# Nanobody variants against an Oscillospiraceae HPr protein

The target is an HPr family phosphocarrier protein from Oscillospiraceae.

Target sequence: MTHVKVFFKSANDIKLFIHKLSGYDAAATIGDPENRVNAKSIIGIFSQDLSKPLTLNIDCDHCPEVLDDISEFIVKEDDR

Starting nanobody, numbered sequentially rather than by an antibody scheme: QVQLQESGGGLVQAGGSLRLSCAASRSISSFSGMNWYRQPPGMQRELVATIFILGSTNYADSVKGRFTISRDRARNTVYLQMNSLKPEDTGVYYCNAEEVSFTTLDSPDYWGQGTQVTVSS

Predicted starting complex, target first:
């Protein structure tokens, strides 16, 4: 299971993210533990609090191609 | 087709405020997002603020805390309240609407003609 934080600036980001993610068989969920939804569901993602980074969970142990493909949406933890 | 008409731009002194409006010819509840972009003189257009279909908002770091995007569904209008304006906020401000698509990927988006904002020092 792979966990990253993602952030969407606009609705176009979400559309592109889903397009890229849907090209892979791995299941994925997005959101806080109490409100996780299918990360490949456009309605599901729009139901989230999009003003902040969201936790993405991908059902893969080694998926560098997936992470590279969605890298523009991945935020790095700001621990300065 | 969807038409977007911006208004409210103008000349304002640094520290001042402006409120931009973007009137849509169709219900704004049908868009997946509505955005404000700006193009500073001689620079590329940049995203300033976003309001998503269910009400979440995002802002560029350079405007966070100073600008507020909002909407009035009854008037089919999206607003950008710009406070504490700086000369670097000068540019043409564009309204943009992103259409919901159940096929997800090739939705058209729509652009207004832009409104000039000039912030003098």
């Amino acid at each position: 299971m792979t966990h990253v934080k993602v952030f969407f600036k606009s609705a176009n980001d979400i559309k592109l993210f889903i397009h890229k993610l849907s090209g892979y068989d791995a299941a994925a969920t997005i959101g806080d533990p109490e409100n996780r939804v299918n990360a490949k569901s456009i309605i599901g993602i729009f139901s989230q609090d999009l003003s902040k980074p969201l936790t993405l969970n991908i059902d893969c142990d080694h998926c560098p191609e997936v992470l590279d493909d969605i890298s523009e949406f991945i935020v790095k933890e700001d621990d300065r | 087709q969807v038409q977007l008409q911006e208004s409210g731009g103008g000349l304002v002194q640094a520290g001042g405020s402006l409120r931009l409006s973007c009137a849509a010819s169709r219900s704004i509840s049908s868009f997946s997002g509505m955005n404000w972009y700006r193009q500073p003189p001689g620079m590329q257009r940049e995203l300033v603020a976003t309001i998503f279909i269910l009400g979440s908002t995002n802002y560029a770091d350079s405007v966070k805390g100073r600008f507020t995007i909002s909407r009035d569904r009854a008037r089919n209008t999206v607003y950008l309240q710009m406070n504490s304006l700086k000369p670097e906020d000068t540019g043409v401000y564009y309204c943009n609407a992103e259409e919901v698509s159940f096929t997800t990927l090739d939705s058209p988006d729509y652009w207004g003609q832009g409104t000039q904002v000039t912030v003098s020092s």

Every structure and binding outcome here is a computed prediction, not an experimental measurement.

## 1. N58Y

N58Y, in CDR2, is predicted to bind better than the starting design and becomes the parent. Asn58 lies against target Phe7 and hydrogen bonds to the target backbone at Phe8 and Leu50. Tyr58 gives up those bonds but rests on both Phe7 and Lys9. Covering this loop with a broad ring appears to be worth more than the polar contacts.

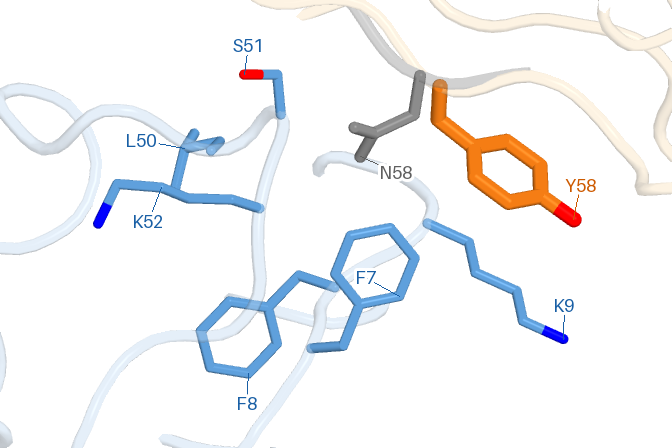
N58Y near target Phe7, Phe8, Lys9 and Leu50, with the old side chain gray, the new one orange and target residues blue. In every panel, a dashed line is a polar contact in that particular model; the description keeps to bonds found in a majority of the models.

## 2. L54G/V100L/D109E

L54G/V100L/D109E ranks level with the parent and is not kept. In CDR2, Gly54 drops a marginal contact with target Phe46 and Ser47. In CDR3, Leu100 loses valine's contact with target Ala11, and Glu109 only grazes target Asn12, to which Asp109 hydrogen bonds. These contacts seem dispensable, unless the replacements offset one another.

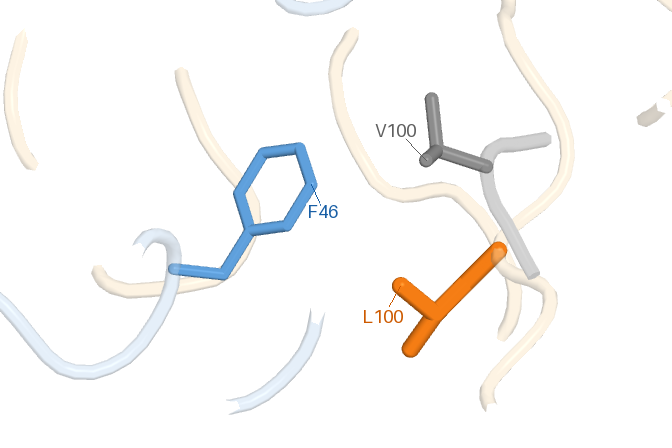
V100L near target Phe46, with the old binder superposed on the new pose.

## 3. I53Y

The calculation disfavors I53Y, so CDR2 keeps Ile53. The isoleucine sits against target Phe46, whereas tyrosine hardly reaches it. Elsewhere, binder Ser107 gains a hydrogen bond to target Lys15 and binder Asp109 loses its bond to Asn12. A compact, branched side chain probably fits beside Phe46 better than a long ring.

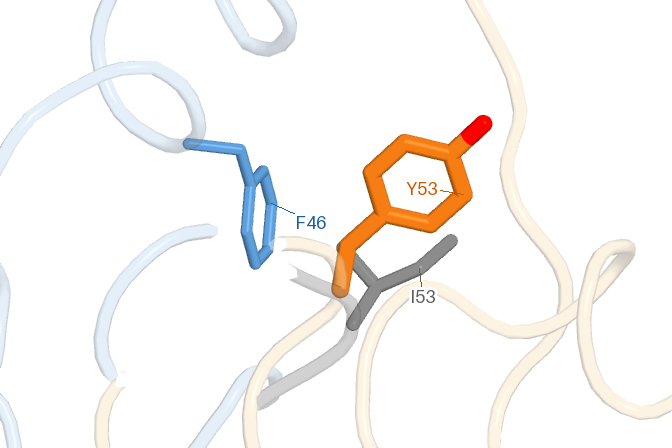
I53Y beside target Phe46.

## 4. S56F

S56F leaves predicted binding essentially unchanged and is set aside. Ser56 of CDR2 hydrogen bonds to target Asp49 and the Leu50 backbone, and touches Leu50 and Ser51. Phe56 instead lies along target Gln48, Asp49 and Leu50, apparently an even trade of polar bonds for surface contact.

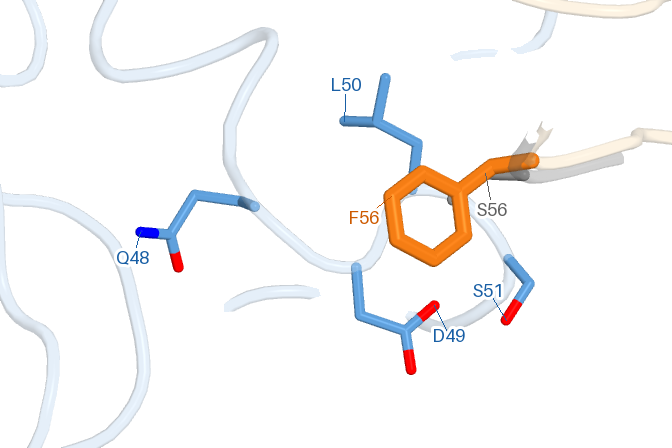
S56F with target Gln48, Asp49, Leu50 and Ser51.

## 5. T50Y

T50Y scores far below the parent and is dropped. Thr50 of CDR2 hydrogen bonds to the backbone of target Lys9, but with tyrosine no reliable complex is predicted. Although both carry a hydroxyl, tyrosine holds it much farther out, and its ring likely has no room so close to the target backbone.

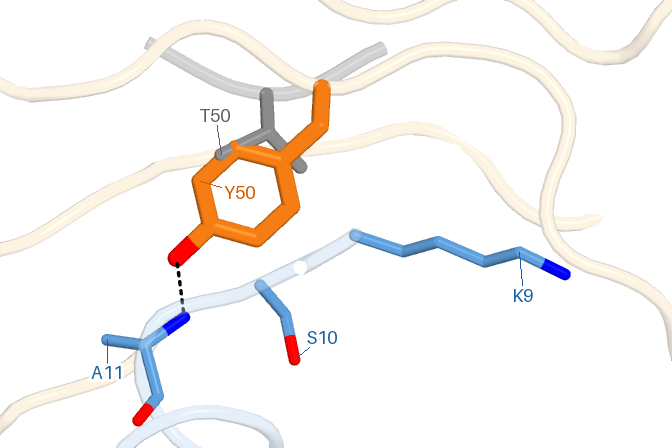
T50Y near target Lys9, Ser10 and Ala11.

## 6. I53L/L54T/F102M

I53L/L54T/F102M is predicted to bind much worse, and the parent stands. In CDR2, Leu53 loses isoleucine's contact with target Phe46, while Thr54 remains marginal there. In CDR3, Phe102 covers target Ile42 and Ile43, but Met102 keeps only Ile43. Binder Phe52 also slips off target Ile14, though binder Val100 gains Ile42. Poorer hydrophobic packing is a plausible cause, with no single replacement isolated.

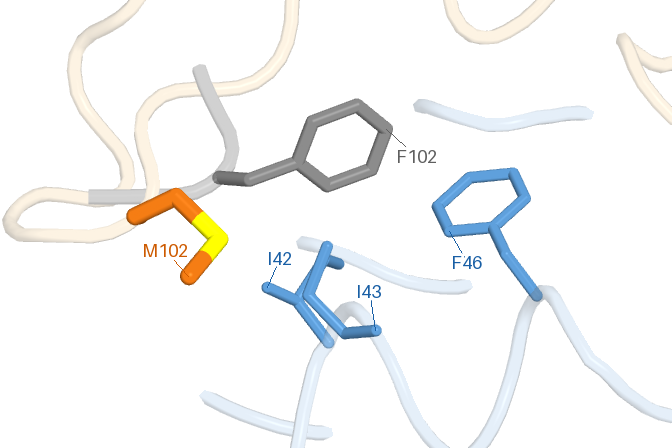
F102M beside target Ile42, Ile43 and Phe46.

## 7. S32I/T57L/Y58M

S32I/T57L/Y58M ranks much lower and is discarded. In CDR1, Ile32 adds target Ala11 and Lys15 to serine's contact with Phe46. In CDR2, Leu57 skims target Ser51 as threonine does, and Met58 keeps tyrosine's partners, Phe7 and Lys9. Binder Asp109 loses its bond to target Asn12, but the contacts hardly explain so large a fall. Crowding at position 32 or loss of the ring at 58 may contribute.

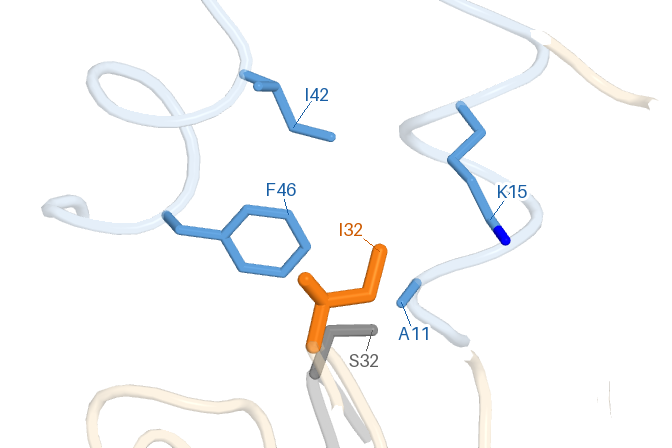
S32I among target Ala11, Lys15, Ile42 and Phe46.

## 8. S32I/F52V/S101M

S32I/F52V/S101M is strongly disfavored by the calculation and is not adopted. No dependable pose emerges. In the parent, Ser32 touches target Phe46, Ser101 of CDR3 brushes Ile42, and Phe52 of CDR2 nestles among Ser10, Ile14, Phe46 and Leu50. Valine would leave much of that largely hydrophobic site empty, though the other replacements may share the blame.

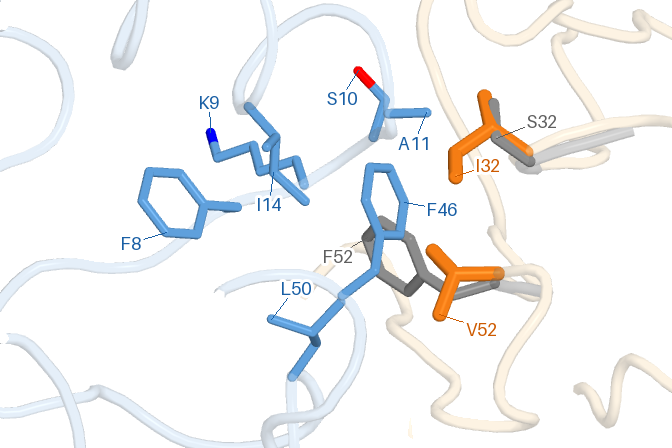
F52V and S32I near target Ser10, Ile14, Phe46 and Leu50, with the variant superposed on the parent's pose.

## 9. Y58N/L105I/D106P

Y58N/L105I/D106P is predicted to diminish binding sharply and goes no further. Asn58 restores its backbone bonds but leaves target Lys9, undoing the first variant's gain. In CDR3, Ile105 keeps target His19 but loses Leu105's packing and backbone hydrogen bond with Lys15, and Pro106 drops aspartate's faint Lys15 contact. Binder Phe102 and Asp109 lose target Ile43 and Asn12, respectively, suggesting that the loop shifts.

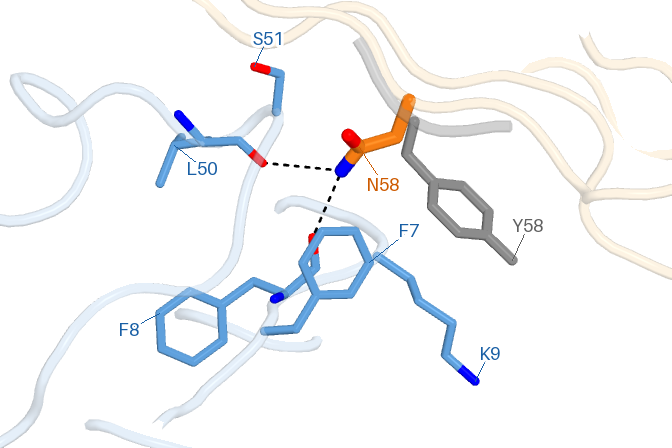
Y58N with target Phe7, Phe8, Lys9 and Leu50.

## 10. F52Y/S56R/S101R

F52Y/S56R/S101R falls far below the parent in the ranking and is dropped. With no trustworthy pose, the new contacts are unknown. Tyr52 would bring a hydroxyl into phenylalanine's site by target Ile14, Phe46 and Leu50. Arg56 would remove serine's hydrogen bonds to target Asp49 and Leu50, and Arg101 would put a charge near Ile42. Any of these could be costly.

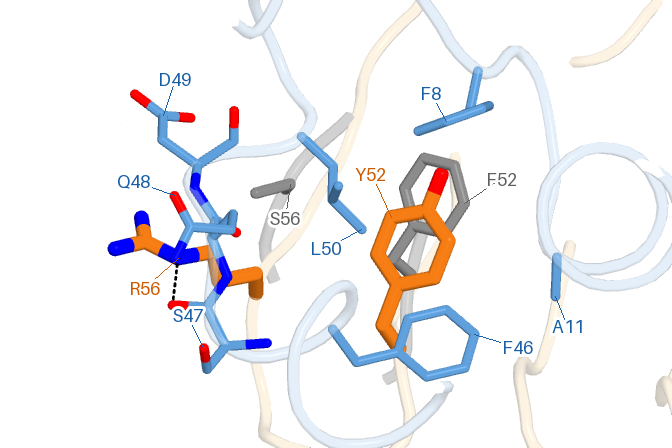
F52Y and S56R near target Phe46, Gln48, Asp49 and Leu50.

## 11. F52V/S107T/D109E

The calculation heavily disfavors F52V/S107T/D109E, and the parent stays. Again the complex cannot be placed with confidence. The CDR3 replacements are conservative: Ser107 only grazes target Lys15, and D109E, at the Asn12 contact, is tolerated in variant 2. Removing the Phe52 ring from between target Ile14, Phe46 and Leu50 is therefore the likeliest cause.

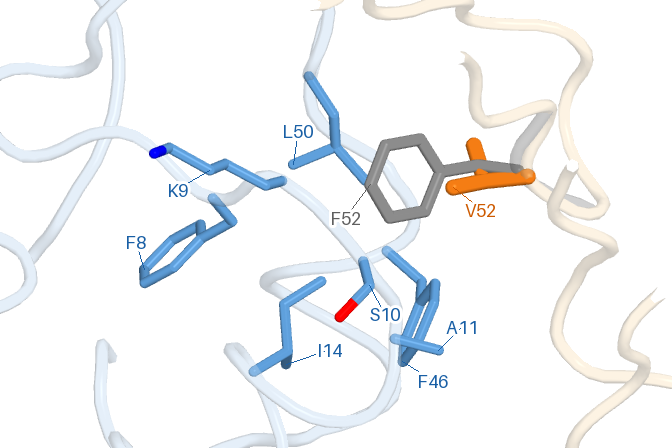
F52V near target Ile14, Phe46 and Leu50, with the variant superposed on the parent's pose.

## 12. D106P

D106P scores about the same as the parent and is not retained. Proline loses aspartate's slight contact with target Lys15, while binder Ser107 gains a hydrogen bond to that lysine and binder Asp109 loses its bond to Asn12. Proline alone thus seems unlikely to explain the drop in variant 9.

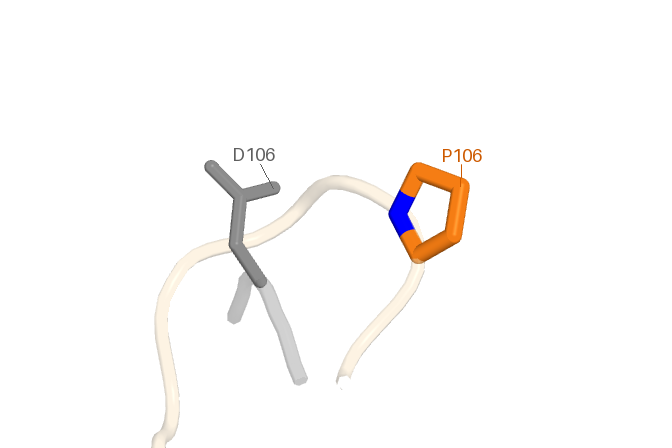
D106P, with the old binder superposed on the new pose and no target residue close enough to draw.

## 13. S32A/L54N/F102I

S32A/L54N/F102I is predicted to boost binding greatly and becomes the parent. Leu54 only skims target Phe46 and Ser47, but Asn54 hydrogen bonds to the backbone of Phe46 and Gln48, where a helix gives way to a loop. Ala32 keeps serine's Phe46 contact without the hydroxyl. Ile102 loses target Ile43 and only brushes Ile42, which binder Val100 now contacts. The asparagine's bonds are an attractive explanation, but the replacements are not tested separately.

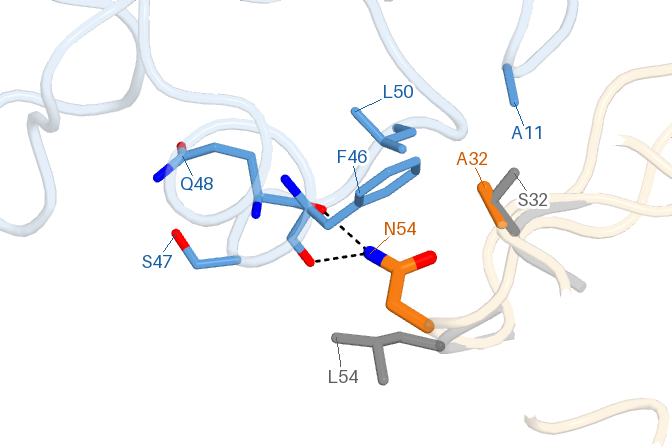
L54N and S32A with target Ala11, Phe46, Ser47 and Gln48.

## 14. V100I/I102F/P108S

V100I/I102F/P108S, all in CDR3, ranks higher and is carried forward as the parent. The restored Phe102 spans target Ile42, Ile43 and Phe46. Ile100 rests on target Ala11 rather than valine's Ile42, and position 108 has no lasting contact either way. Binder Leu105 moves from target His19 to Ile42, and binder Ser107 hydrogen bonds to Lys15. Fuller coverage of the hydrophobic helix face probably helps, though the credit cannot be divided.

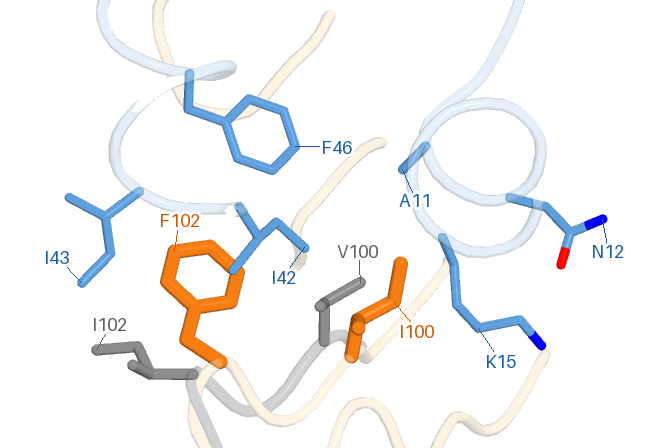
V100I and I102F with target Ala11, Ile42, Ile43 and Phe46.

## 15. T57N/Y58F/E98M

T57N/Y58F/E98M makes no real difference to predicted binding and is left behind. Asn57 keeps threonine's backbone hydrogen bond to target Ser51, and Phe58 still covers Phe7 and Lys9, suggesting that tyrosine's hydroxyl matters little. In CDR3, Met98 lies against target Ala11 and Asn12 in place of glutamate's bonds to their backbone.

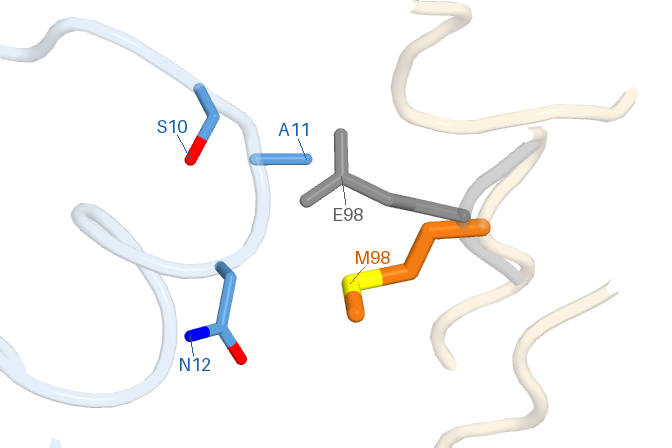
E98M near target Ser10, Ala11 and Asn12.

## 16. F52L/N54K/Y58D

F52L/N54K/Y58D is predicted to bind far worse and is discarded. No credible pose remains after these CDR2 changes. Leu52 removes the ring beside target Ile14, Phe46 and Leu50, Lys54 removes the amide that bonds to the Phe46 and Gln48 backbone, and Asp58 replaces the ring on Phe7 and Lys9 with a charge. Their individual costs are unknown.

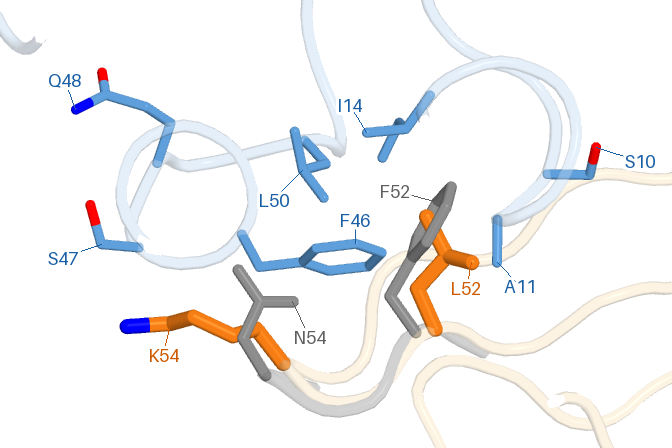
F52L and N54K near target Ile14, Phe46, Gln48 and Leu50.

## 17. E98T

E98T ties with the parent in the calculation, so Glu98 stays. Threonine still touches target Ala11 but loses the hydrogen bonds to the Ala11 and Asn12 backbone. Binder Asp109 now bonds to target Asn12, and binder Ile100 reaches Ile42. As with methionine, glutamate's bonds appear replaceable, perhaps because neighbors compensate.

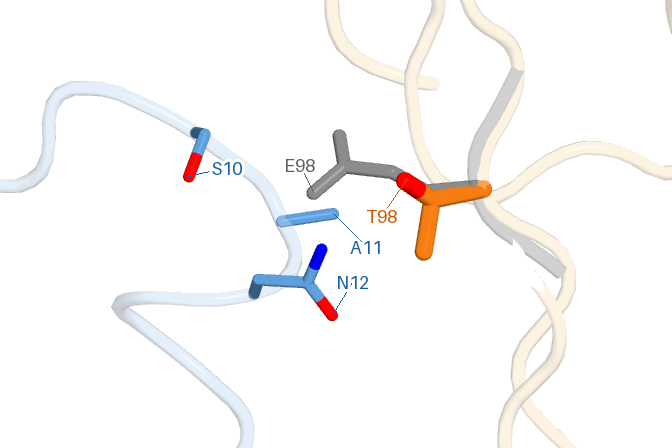
E98T near target Ser10, Ala11 and Asn12.

## 18. I100R

I100R ranks far lower and is not kept. Ile100 sits on target Ala11, whereas the arginine variant has no well-defined pose. A long, positive side chain probably suits neither the nonpolar surface of target Ala11 and Ile42 nor the like charge of nearby Lys15.

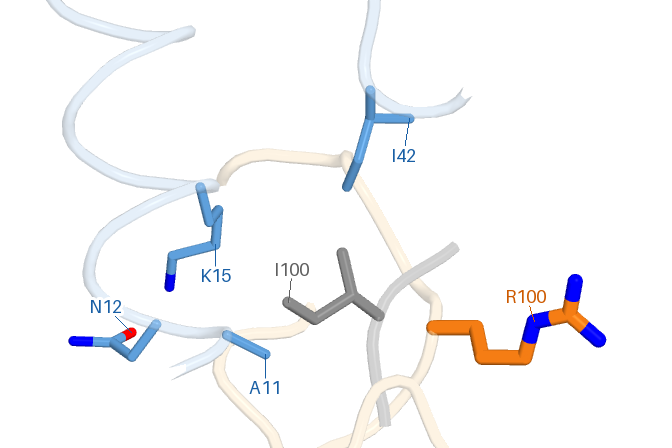
I100R near target Ala11, Asn12, Lys15 and Ile42, with the variant superposed on the parent's pose.

## 19. A32S/N54L/Y58N

A32S/N54L/Y58N scores below the parent, which is retained. Each replacement restores a starting residue. Ser32 still touches target Phe46, Leu54 loses the bonds to the Phe46 and Gln48 backbone, and Asn58 trades Lys9 contact for backbone bonds to Phe8 and Leu50. Binder Thr57 also loses its bond to target Ser51. The result agrees with variants 1 and 13.

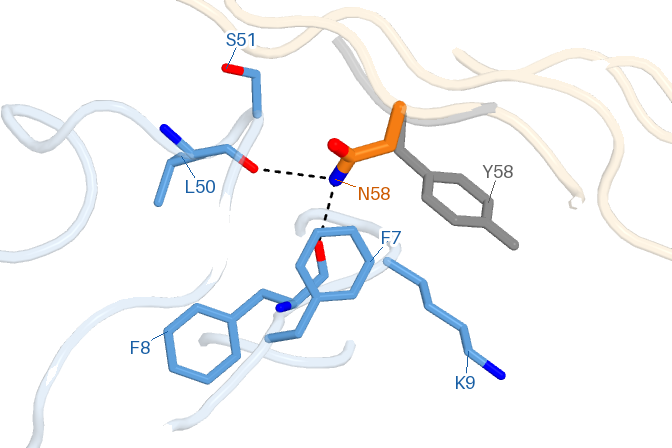
Y58N with target Phe7, Lys9, Leu50 and Ser51.

## The resulting design

The best design is variant 14, which carries S32A/L54N/N58Y/V100I/P108S. It ranks far above the start and has a confidently predicted interface.

Final sequence: QVQLQESGGGLVQAGGSLRLSCAASRSISSFAGMNWYRQPPGMQRELVATIFINGSTYYADSVKGRFTISRDRARNTVYLQMNSLKPEDTGVYYCNAEEISFTTLDSSDYWGQGTQVTVSS

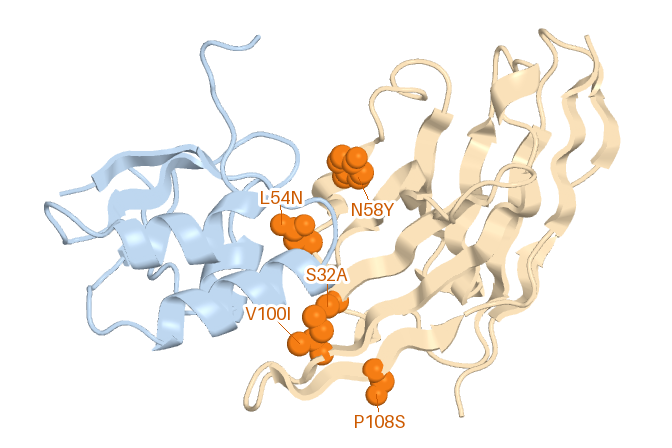
The whole final complex, with the target pale blue, the binder pale orange and side chains that differ from the start as orange spheres.

## What this target wants from a binder

The predictions favor hydrophobic coverage around target Phe46. Binder Phe52 sits among target Ile14, Phe46 and Leu50, and every variant replacing it loses a reliable pose, although each has other changes too. Around it, the favored binder residues are a small Ala32, a branched Ile53, and an aromatic Phe102 that extends over target Ile42 and Ile43.

Along the target's loops, the calculation favors a small Thr50 bonding to the Lys9 backbone, an Asn54 amide bonding to the Phe46 and Gln48 backbone, and an aromatic ring at binder position 58 over Phe7 and Lys9. Binder position 100 appears to suit a nonpolar side chain, while 56, 98 and 106 tolerate quite different residues without predicted gain.

The clearest replacements to avoid are tyrosine at binder position 50 or 53 and arginine at 100, each disfavored on its own. Isoleucine at 32 is also suspect, though only on the evidence of combinations.